# Nanobody variants against a gamma-butyrobetaine hydroxylase-like domain

The target is a bacterial gamma-butyrobetaine hydroxylase-like N-terminal domain-containing protein.

Target sequence: MPTPTNIYPIDANTIGIEWDDGRQTKYALRNLRGSCRCAVCVNEVTGQRVVFPEHIPENIRALEARPVGRYALQFVWSDGHDSGIYTFDYLRELGKNG

Starting nanobody, numbered sequentially along the chain: EVQLVESGGGLVQPGRSLTLSCAASGSDLSKYTNGWYRQAPGKQRELVAAISKNPLHYADSVKGRFTISRDNAKNSIYLQMNSLRPEDTALYYCARFDGYYIARAYWGQGTQVTVSS

The predicted pose of the binder on its target:
Amino acid sequence: MPTPTNIYPIDANTIGIEWDDGRQTKYALRNLRGSCRCAVCVNEVTGQRVVFPEHIPENIRALEARPVGRYALQFVWSDGHDSGIYTFDYLRELGKNG
Amino acid sequence: EVQLVESGGGLVQPGRSLTLSCAASGSDLSKYTNGWYRQAPGKQRELVAAISKNPLHYADSVKGRFTISRDNAKNSIYLQMNSLRPEDTALYYCARFDGYYIARAYWGQGTQVTVSS
Repeated sequence: MPTPTNIYPIDANTIGIEWDDGRQTKYALRNLRGSCRCAVCVNEVTGQRVVFPEHIPENIRALEARPVGRYALQFVWSDGHDSGIYTFDYLRELGKNG
Repeated sequence: EVQLVESGGGLVQPGRSLTLSCAASGSDLSKYTNGWYRQAPGKQRELVAAISKNPLHYADSVKGRFTISRDNAKNSIYLQMNSLRPEDTALYYCARFDGYYIARAYWGQGTQVTVSS
């Protein structure tokens, strides 16, 4: 399973991730934040989103991305949200066009 | 203390070339992702090119014209800018990123590139 080696800003609204298999993926930050699967953002029982991308500020920033074990990143967002854990598989799925 | 010093900017005619240099002190650039960014008046700062072990990224507007490279012995990164256009006019900054701390970076003071007749 590929793992991220670097995370870097592309512009004010977009970040990139370099992976150890040589691939890069790119993420609009608003879309990435709006794709959070944590219990605050997605109802665990119904699977329905509670937090929608259109309610995320356009100027949302990723302040930090911390490794969680060997399988995920935890993002700390400028809106104070930090409960989102994105598996590497999920990040690769979200960033297929990078 | 980490310091990044850009050089090589100037006034040039369209179609000409420039090489920008960024020399670092207080930090080994080879351990980090480095990049060249630019900011034109009234615009947001944007990534031009990024490098880690190998080049990672070029902005679409510069692909095929600009090349990023790193010389670990000189602790420096470079931006070779060929076929310059007026749209490349900007203040160019060197950056070193601090691992996964996206908002935490070291920036140089910038070097001005002006492309006009």

All structures and binding changes here are computer predictions, not measurements.

1. What is the predicted effect of Tyr101His on binding? Neutral. The starting design, which is the first reference, has no reliable placement on the target. Histidine at this CDR3 position hydrogen-bonds to target Glu64, but the variant gains no advantage and is set aside.

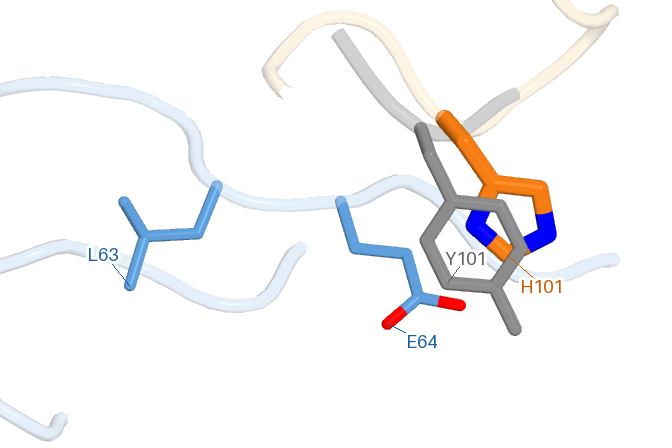
Tyr101His near target Leu63 and Glu64, with the old side chain gray, the new one orange and target residues blue. The close-ups each come from a single predicted structure, whose polar contacts are dashed; the description keeps to bonds found in a majority of the models.

2. Which direction does the predicted affinity move with Leu56Thr? Nowhere; it stays about the same. A smaller, more polar side chain in CDR2 leaves the binder's placement uncertain, so there are no contacts to interpret.

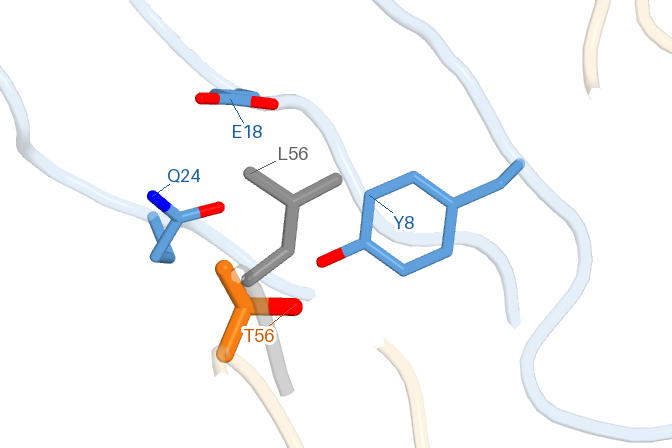
Leu56Thr with target Tyr8, Glu18 and Gln24.

3. Would Phe97Tyr + Tyr100Leu help or hurt the modelled interaction? Neither, really. In CDR3, the new Tyr97 rests against target Tyr8 and Pro9, while Leu100 lies along target Pro4 to Ile7 and Pro67. These contacts do not explain why the variant only matches the reference.

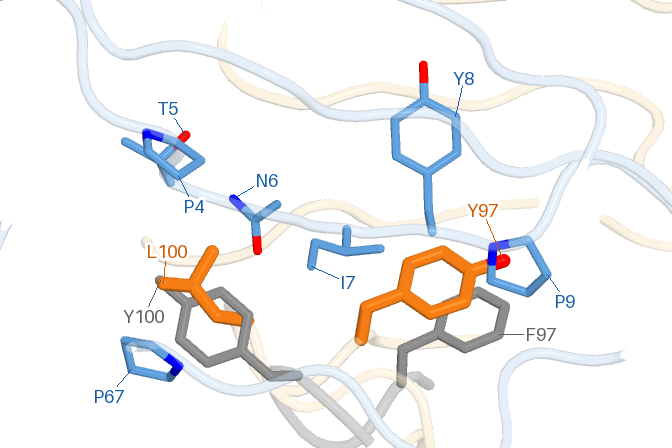
Phe97Tyr + Tyr100Leu with target Pro4 to Pro9 and Pro67.

4. What effect is Leu56Gln expected to have on binding? A neutral one. Glutamine gives CDR2 an amide that can donate and accept hydrogen bonds, yet no dependable binding arrangement emerges.

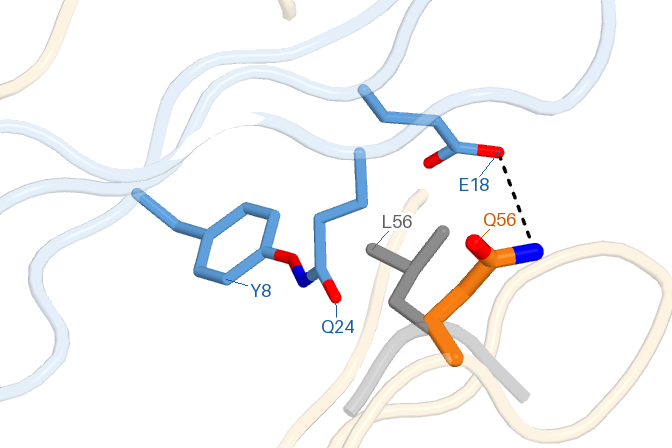
Leu56Gln with target Tyr8, Glu18 and Gln24.

5. Which way does Tyr101Arg move the computed affinity? It stays roughly put. The CDR3 arginine lies against target Glu64. Their charges are complementary, but that pairing alone does not improve on the reference.

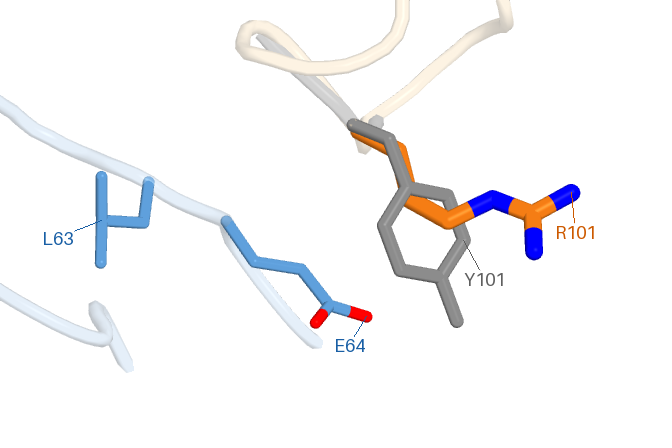
Tyr101Arg with target Leu63 and Glu64.

6. Would Leu56Arg help or hurt predicted binding? Neither. With a long, positive side chain here, the binder still has no settled position. Threonine, glutamine and arginine all fare much like leucine, so the reference keeps Leu56.

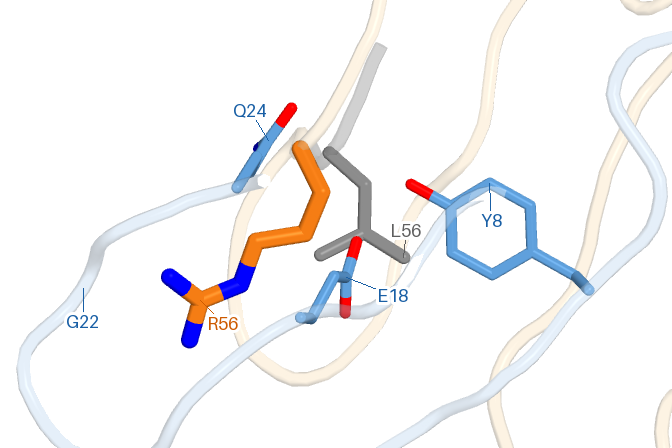
Leu56Arg with target Tyr8, Glu18, Gly22 and Gln24.

7. What is the computed effect of Ser52Asn? Neutral. Exchanging a small CDR2 hydroxyl for a larger amide leaves the complex ill-defined, as it is for the reference.

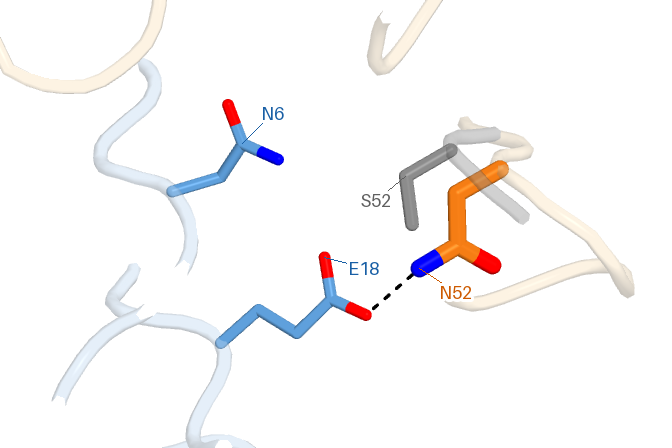
Ser52Asn with target Asn6 and Glu18.

8. Where does the predicted affinity go with Ser52Lys? Nowhere much. Lysine could in principle pair with an acidic side chain, but it only grazes target Glu18 and Thr5. The starting design remains the reference.

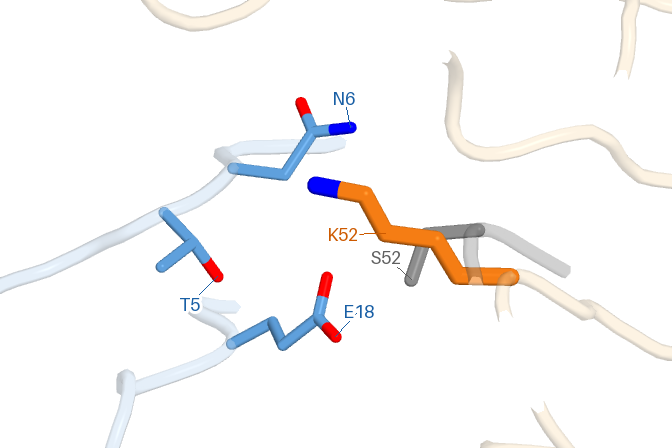
Ser52Lys with target Thr5, Asn6 and Glu18.

9. Would Phe97Asp + Ile102Thr help or hurt the modelled interaction? Hurt. Two hydrophobic CDR3 side chains give way to a charged one and a polar one. Losing nonpolar surface may be the cause, but neither design is placed reliably enough to show it, and neither mutation can be blamed separately. Both are dropped.

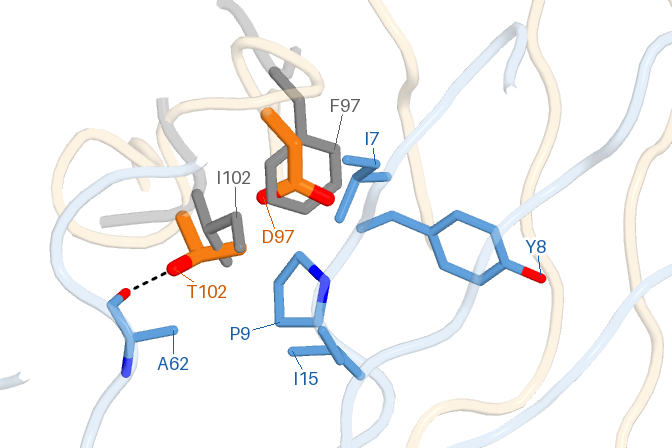
Phe97Asp + Ile102Thr with target Ile7, Tyr8, Pro9, Ile15 and Ala62.

10. What is the predicted effect of Gly99Arg + Tyr101Arg? Positive. Where the reference has no defined contacts, CDR3 Arg99 hydrogen-bonds to the backbone of target Thr5 and pairs its own backbone with that of target Ile7. Binder Arg101 again meets target Glu64. Since Tyr101Arg alone is neutral, the gain appears to need Arg99, by itself or with Arg101. Replacing a flexible glycine may steady the loop against the target strand. This variant becomes the reference.

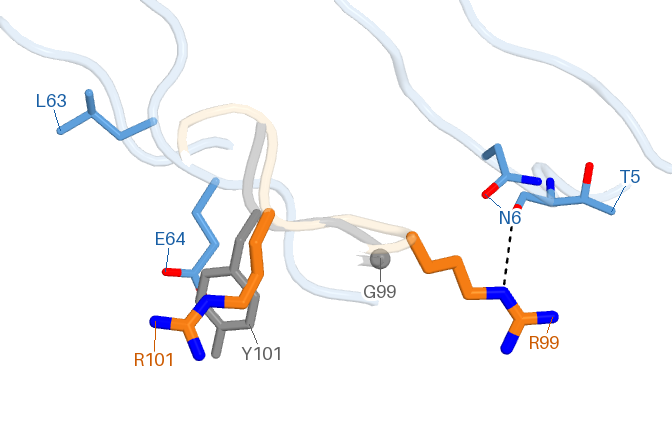
Gly99Arg + Tyr101Arg with target Thr5, Asn6, Leu63 and Glu64.

11. Which direction does the computed affinity move with Pro55Gly? Upward. In CDR2, Pro55 has no consistent target contact, and glycine only brushes target Glu18, so the larger changes lie elsewhere. Binder Asn54 now rests on target Glu18, binder His57 hydrogen-bonds to target Gln24, and framework Gln44 meets target Ala12. Binder Leu56 leaves target Tyr8 and Glu18. Removing proline's rigid ring probably lets the loop settle differently. Gly55 joins Arg99 and Arg101 in the new reference.

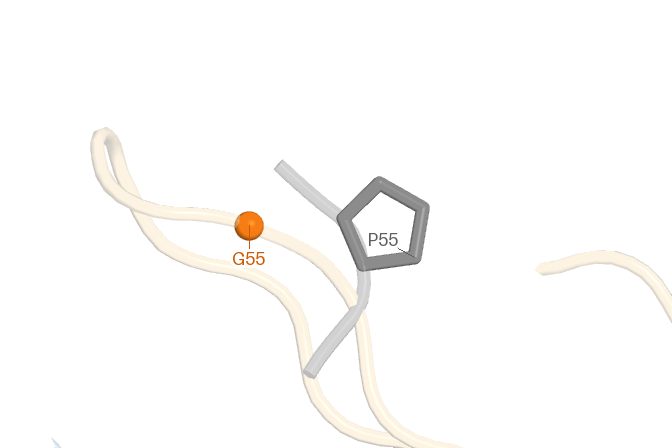
Pro55Gly, with no target residue close enough to be drawn.

12. Would Ser52Asn + Arg101His help or hurt predicted binding? Hurt, and badly. In the reference, Ser52 hydrogen-bonds to target Glu18, while Arg101 only skims target Leu63 and Glu64. The variant loses its reliable placement altogether. Asparagine may fit poorly where the short serine bonds, although the mutation at 101 could also contribute. Asn52 and His101 are each neutral in the starting design, perhaps because it has no settled interface to disrupt. Neither is kept.

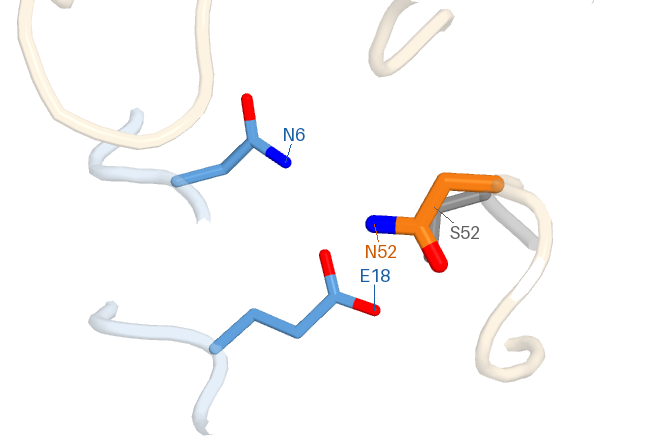
Ser52Asn with target Asn6 and Glu18, the variant superimposed on the reference's pose.

13. What is the modelled effect of Tyr100Trp + Ala103Arg on binding? Neutral. In CDR3, Tyr100 sits among target Pro4, Ile7, Ala65 and Pro67. Tryptophan keeps that packing and the backbone pairing with target Ala65, and reaches target Leu73, but gives up tyrosine's hydrogen bond to the Pro4 backbone. Arg103 still touches target Leu63 but lacks alanine's backbone bond to it, and binder Arg99 loses its backbone hydrogen bond to target Asn6. Gains and losses may cancel, though neither mutation is tested alone. The reference stands.

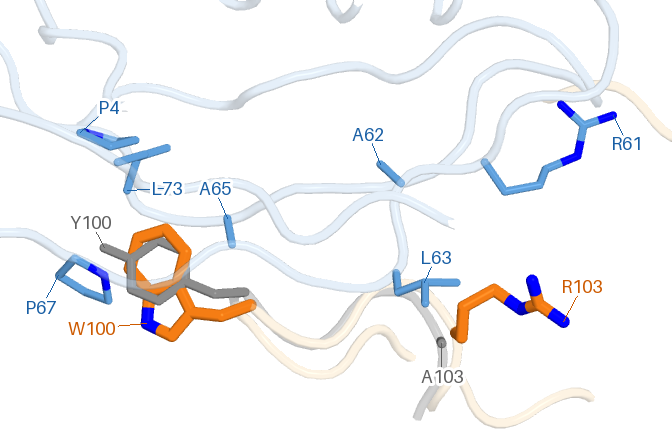
Tyr100Trp + Ala103Arg with target Pro4, Leu63, Ala65, Pro67 and Leu73.

14. Which way does the predicted affinity move with Arg99Ile? Downward. Isoleucine lies against target Thr5 and Asn6 but lacks the hydrogen bonds that arginine's backbone makes to target Asn6 and Ile7. The bonds from binder Thr33 to target Glu18 and from binder Tyr100 to target Pro4 also disappear. Simply avoiding glycine thus seems insufficient: a nonpolar side chain branched near the backbone may shift the loop out of alignment. Arg99 stays.

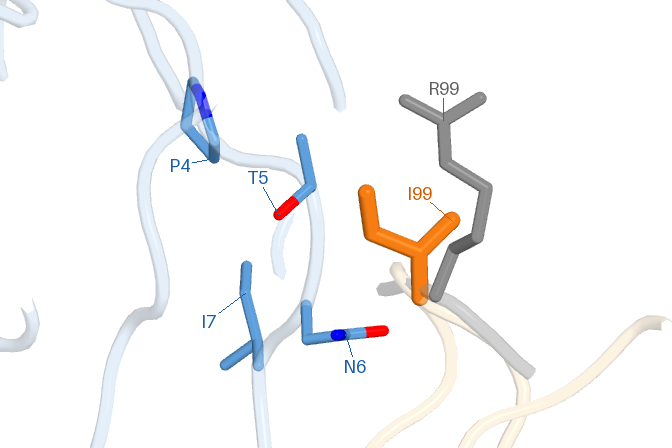
Arg99Ile with target Pro4, Thr5, Asn6 and Ile7.

15. Would Tyr100Val help or hurt the computed interaction? Hurt. Valine still touches target Pro4, Ile7 and Pro67, but loses the hydrogen bond to Pro4 and both the packing and backbone pairing with target Ala65. The backbone bond between binder Ala103 and target Leu63 goes too. Valine is probably too small to fill this largely nonpolar patch and hold the neighboring backbone in place. The reference is unchanged.

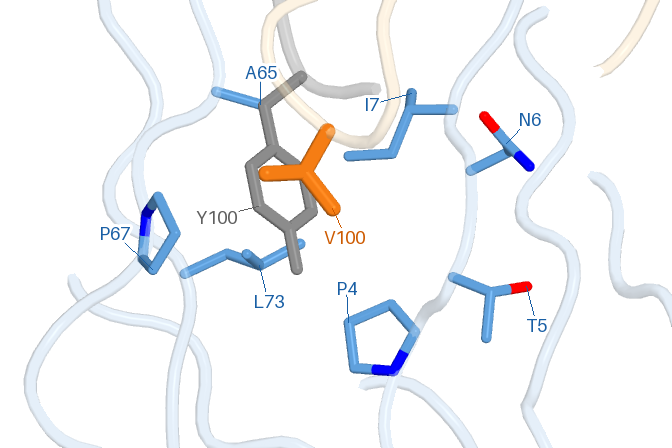
Tyr100Val with target Pro4 to Ile7, Ala65, Pro67 and Leu73.

16. What is the predicted effect of Tyr100Phe on binding? Strongly positive. Removing the hydroxyl costs the hydrogen bond to target Pro4, but the ring keeps its packing partners and adds target Thr5 and Asn6, while the backbone stays paired with target Ala65. Binder Ala50 gains contact with target Tyr8, and binder His57 switches its hydrogen bond from target Gln24 to Glu18. Binder Asn54 leaves that glutamate, and binder Arg99 loses its backbone bond to target Asn6. The patch seems to suit a wholly nonpolar ring, larger than valine and without the polar group of tyrosine or tryptophan. This variant becomes the reference.

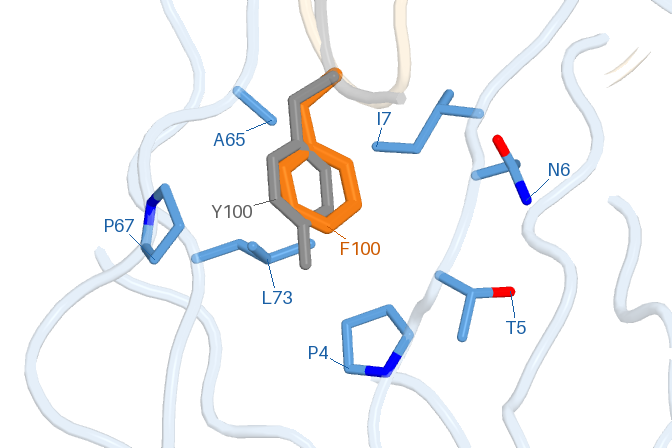
Tyr100Phe with target Pro4 to Ile7, Ala65, Pro67 and Leu73.

The best design overall carries Pro55Gly + Gly99Arg + Tyr100Phe + Tyr101Arg. Its predicted binding is far better than that of the starting design, with moderate confidence in the modelled interface.

Final sequence: EVQLVESGGGLVQPGRSLTLSCAASGSDLSKYTNGWYRQAPGKQRELVAAISKNGLHYADSVKGRFTISRDNAKNSIYLQMNSLRPEDTALYYCARFDRFRIARAYWGQGTQVTVSS

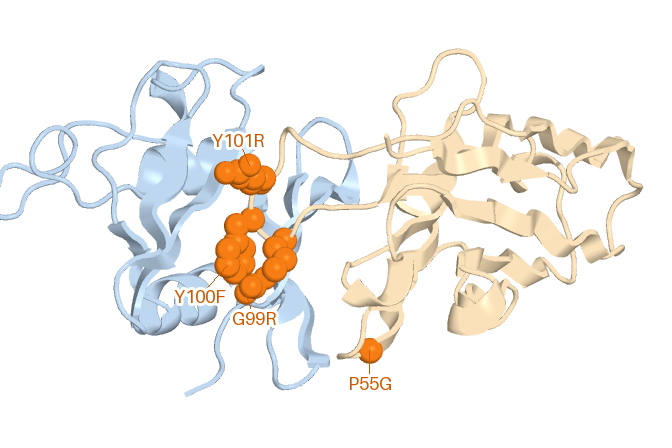
The whole final complex, with the target pale blue, the binder pale orange and side chains that differ from the start as orange spheres.

The predictions favor a CDR3 that pairs backbone to backbone with the target's strands: binder Arg99 with target Ile7, binder Phe100 with target Ala65, and binder Ile102 and Ala103 with target Leu63. They prefer arginine to glycine or isoleucine at 99, and phenylalanine at 100 for the patch around target Pro4, Ile7 and Pro67. Hydrophobic Phe97 covers target Tyr8 and Pro9, while Ile102 lies on target Ile7 and Ala62 to Glu64. Binder Arg101 is retained without any demonstrated benefit of its own.

In CDR2, the favored design has a flexible Gly55, a small Ala50 against target Tyr8, and polar side chains for hydrogen bonding: Ser52 and His57 to target Glu18, and Asn54 to target Thr5. CDR1 Thr33 bonds to target Asn6, and framework Tyr37, Leu47 and Gln44 meet target Pro9, Ile10 and Ala12, respectively, though no variant tests these CDR1 and framework positions. The predictions argue against restoring proline at 55, against isoleucine at 99 or valine at 100, and against the combinations Phe97Asp + Ile102Thr and Ser52Asn + Arg101His.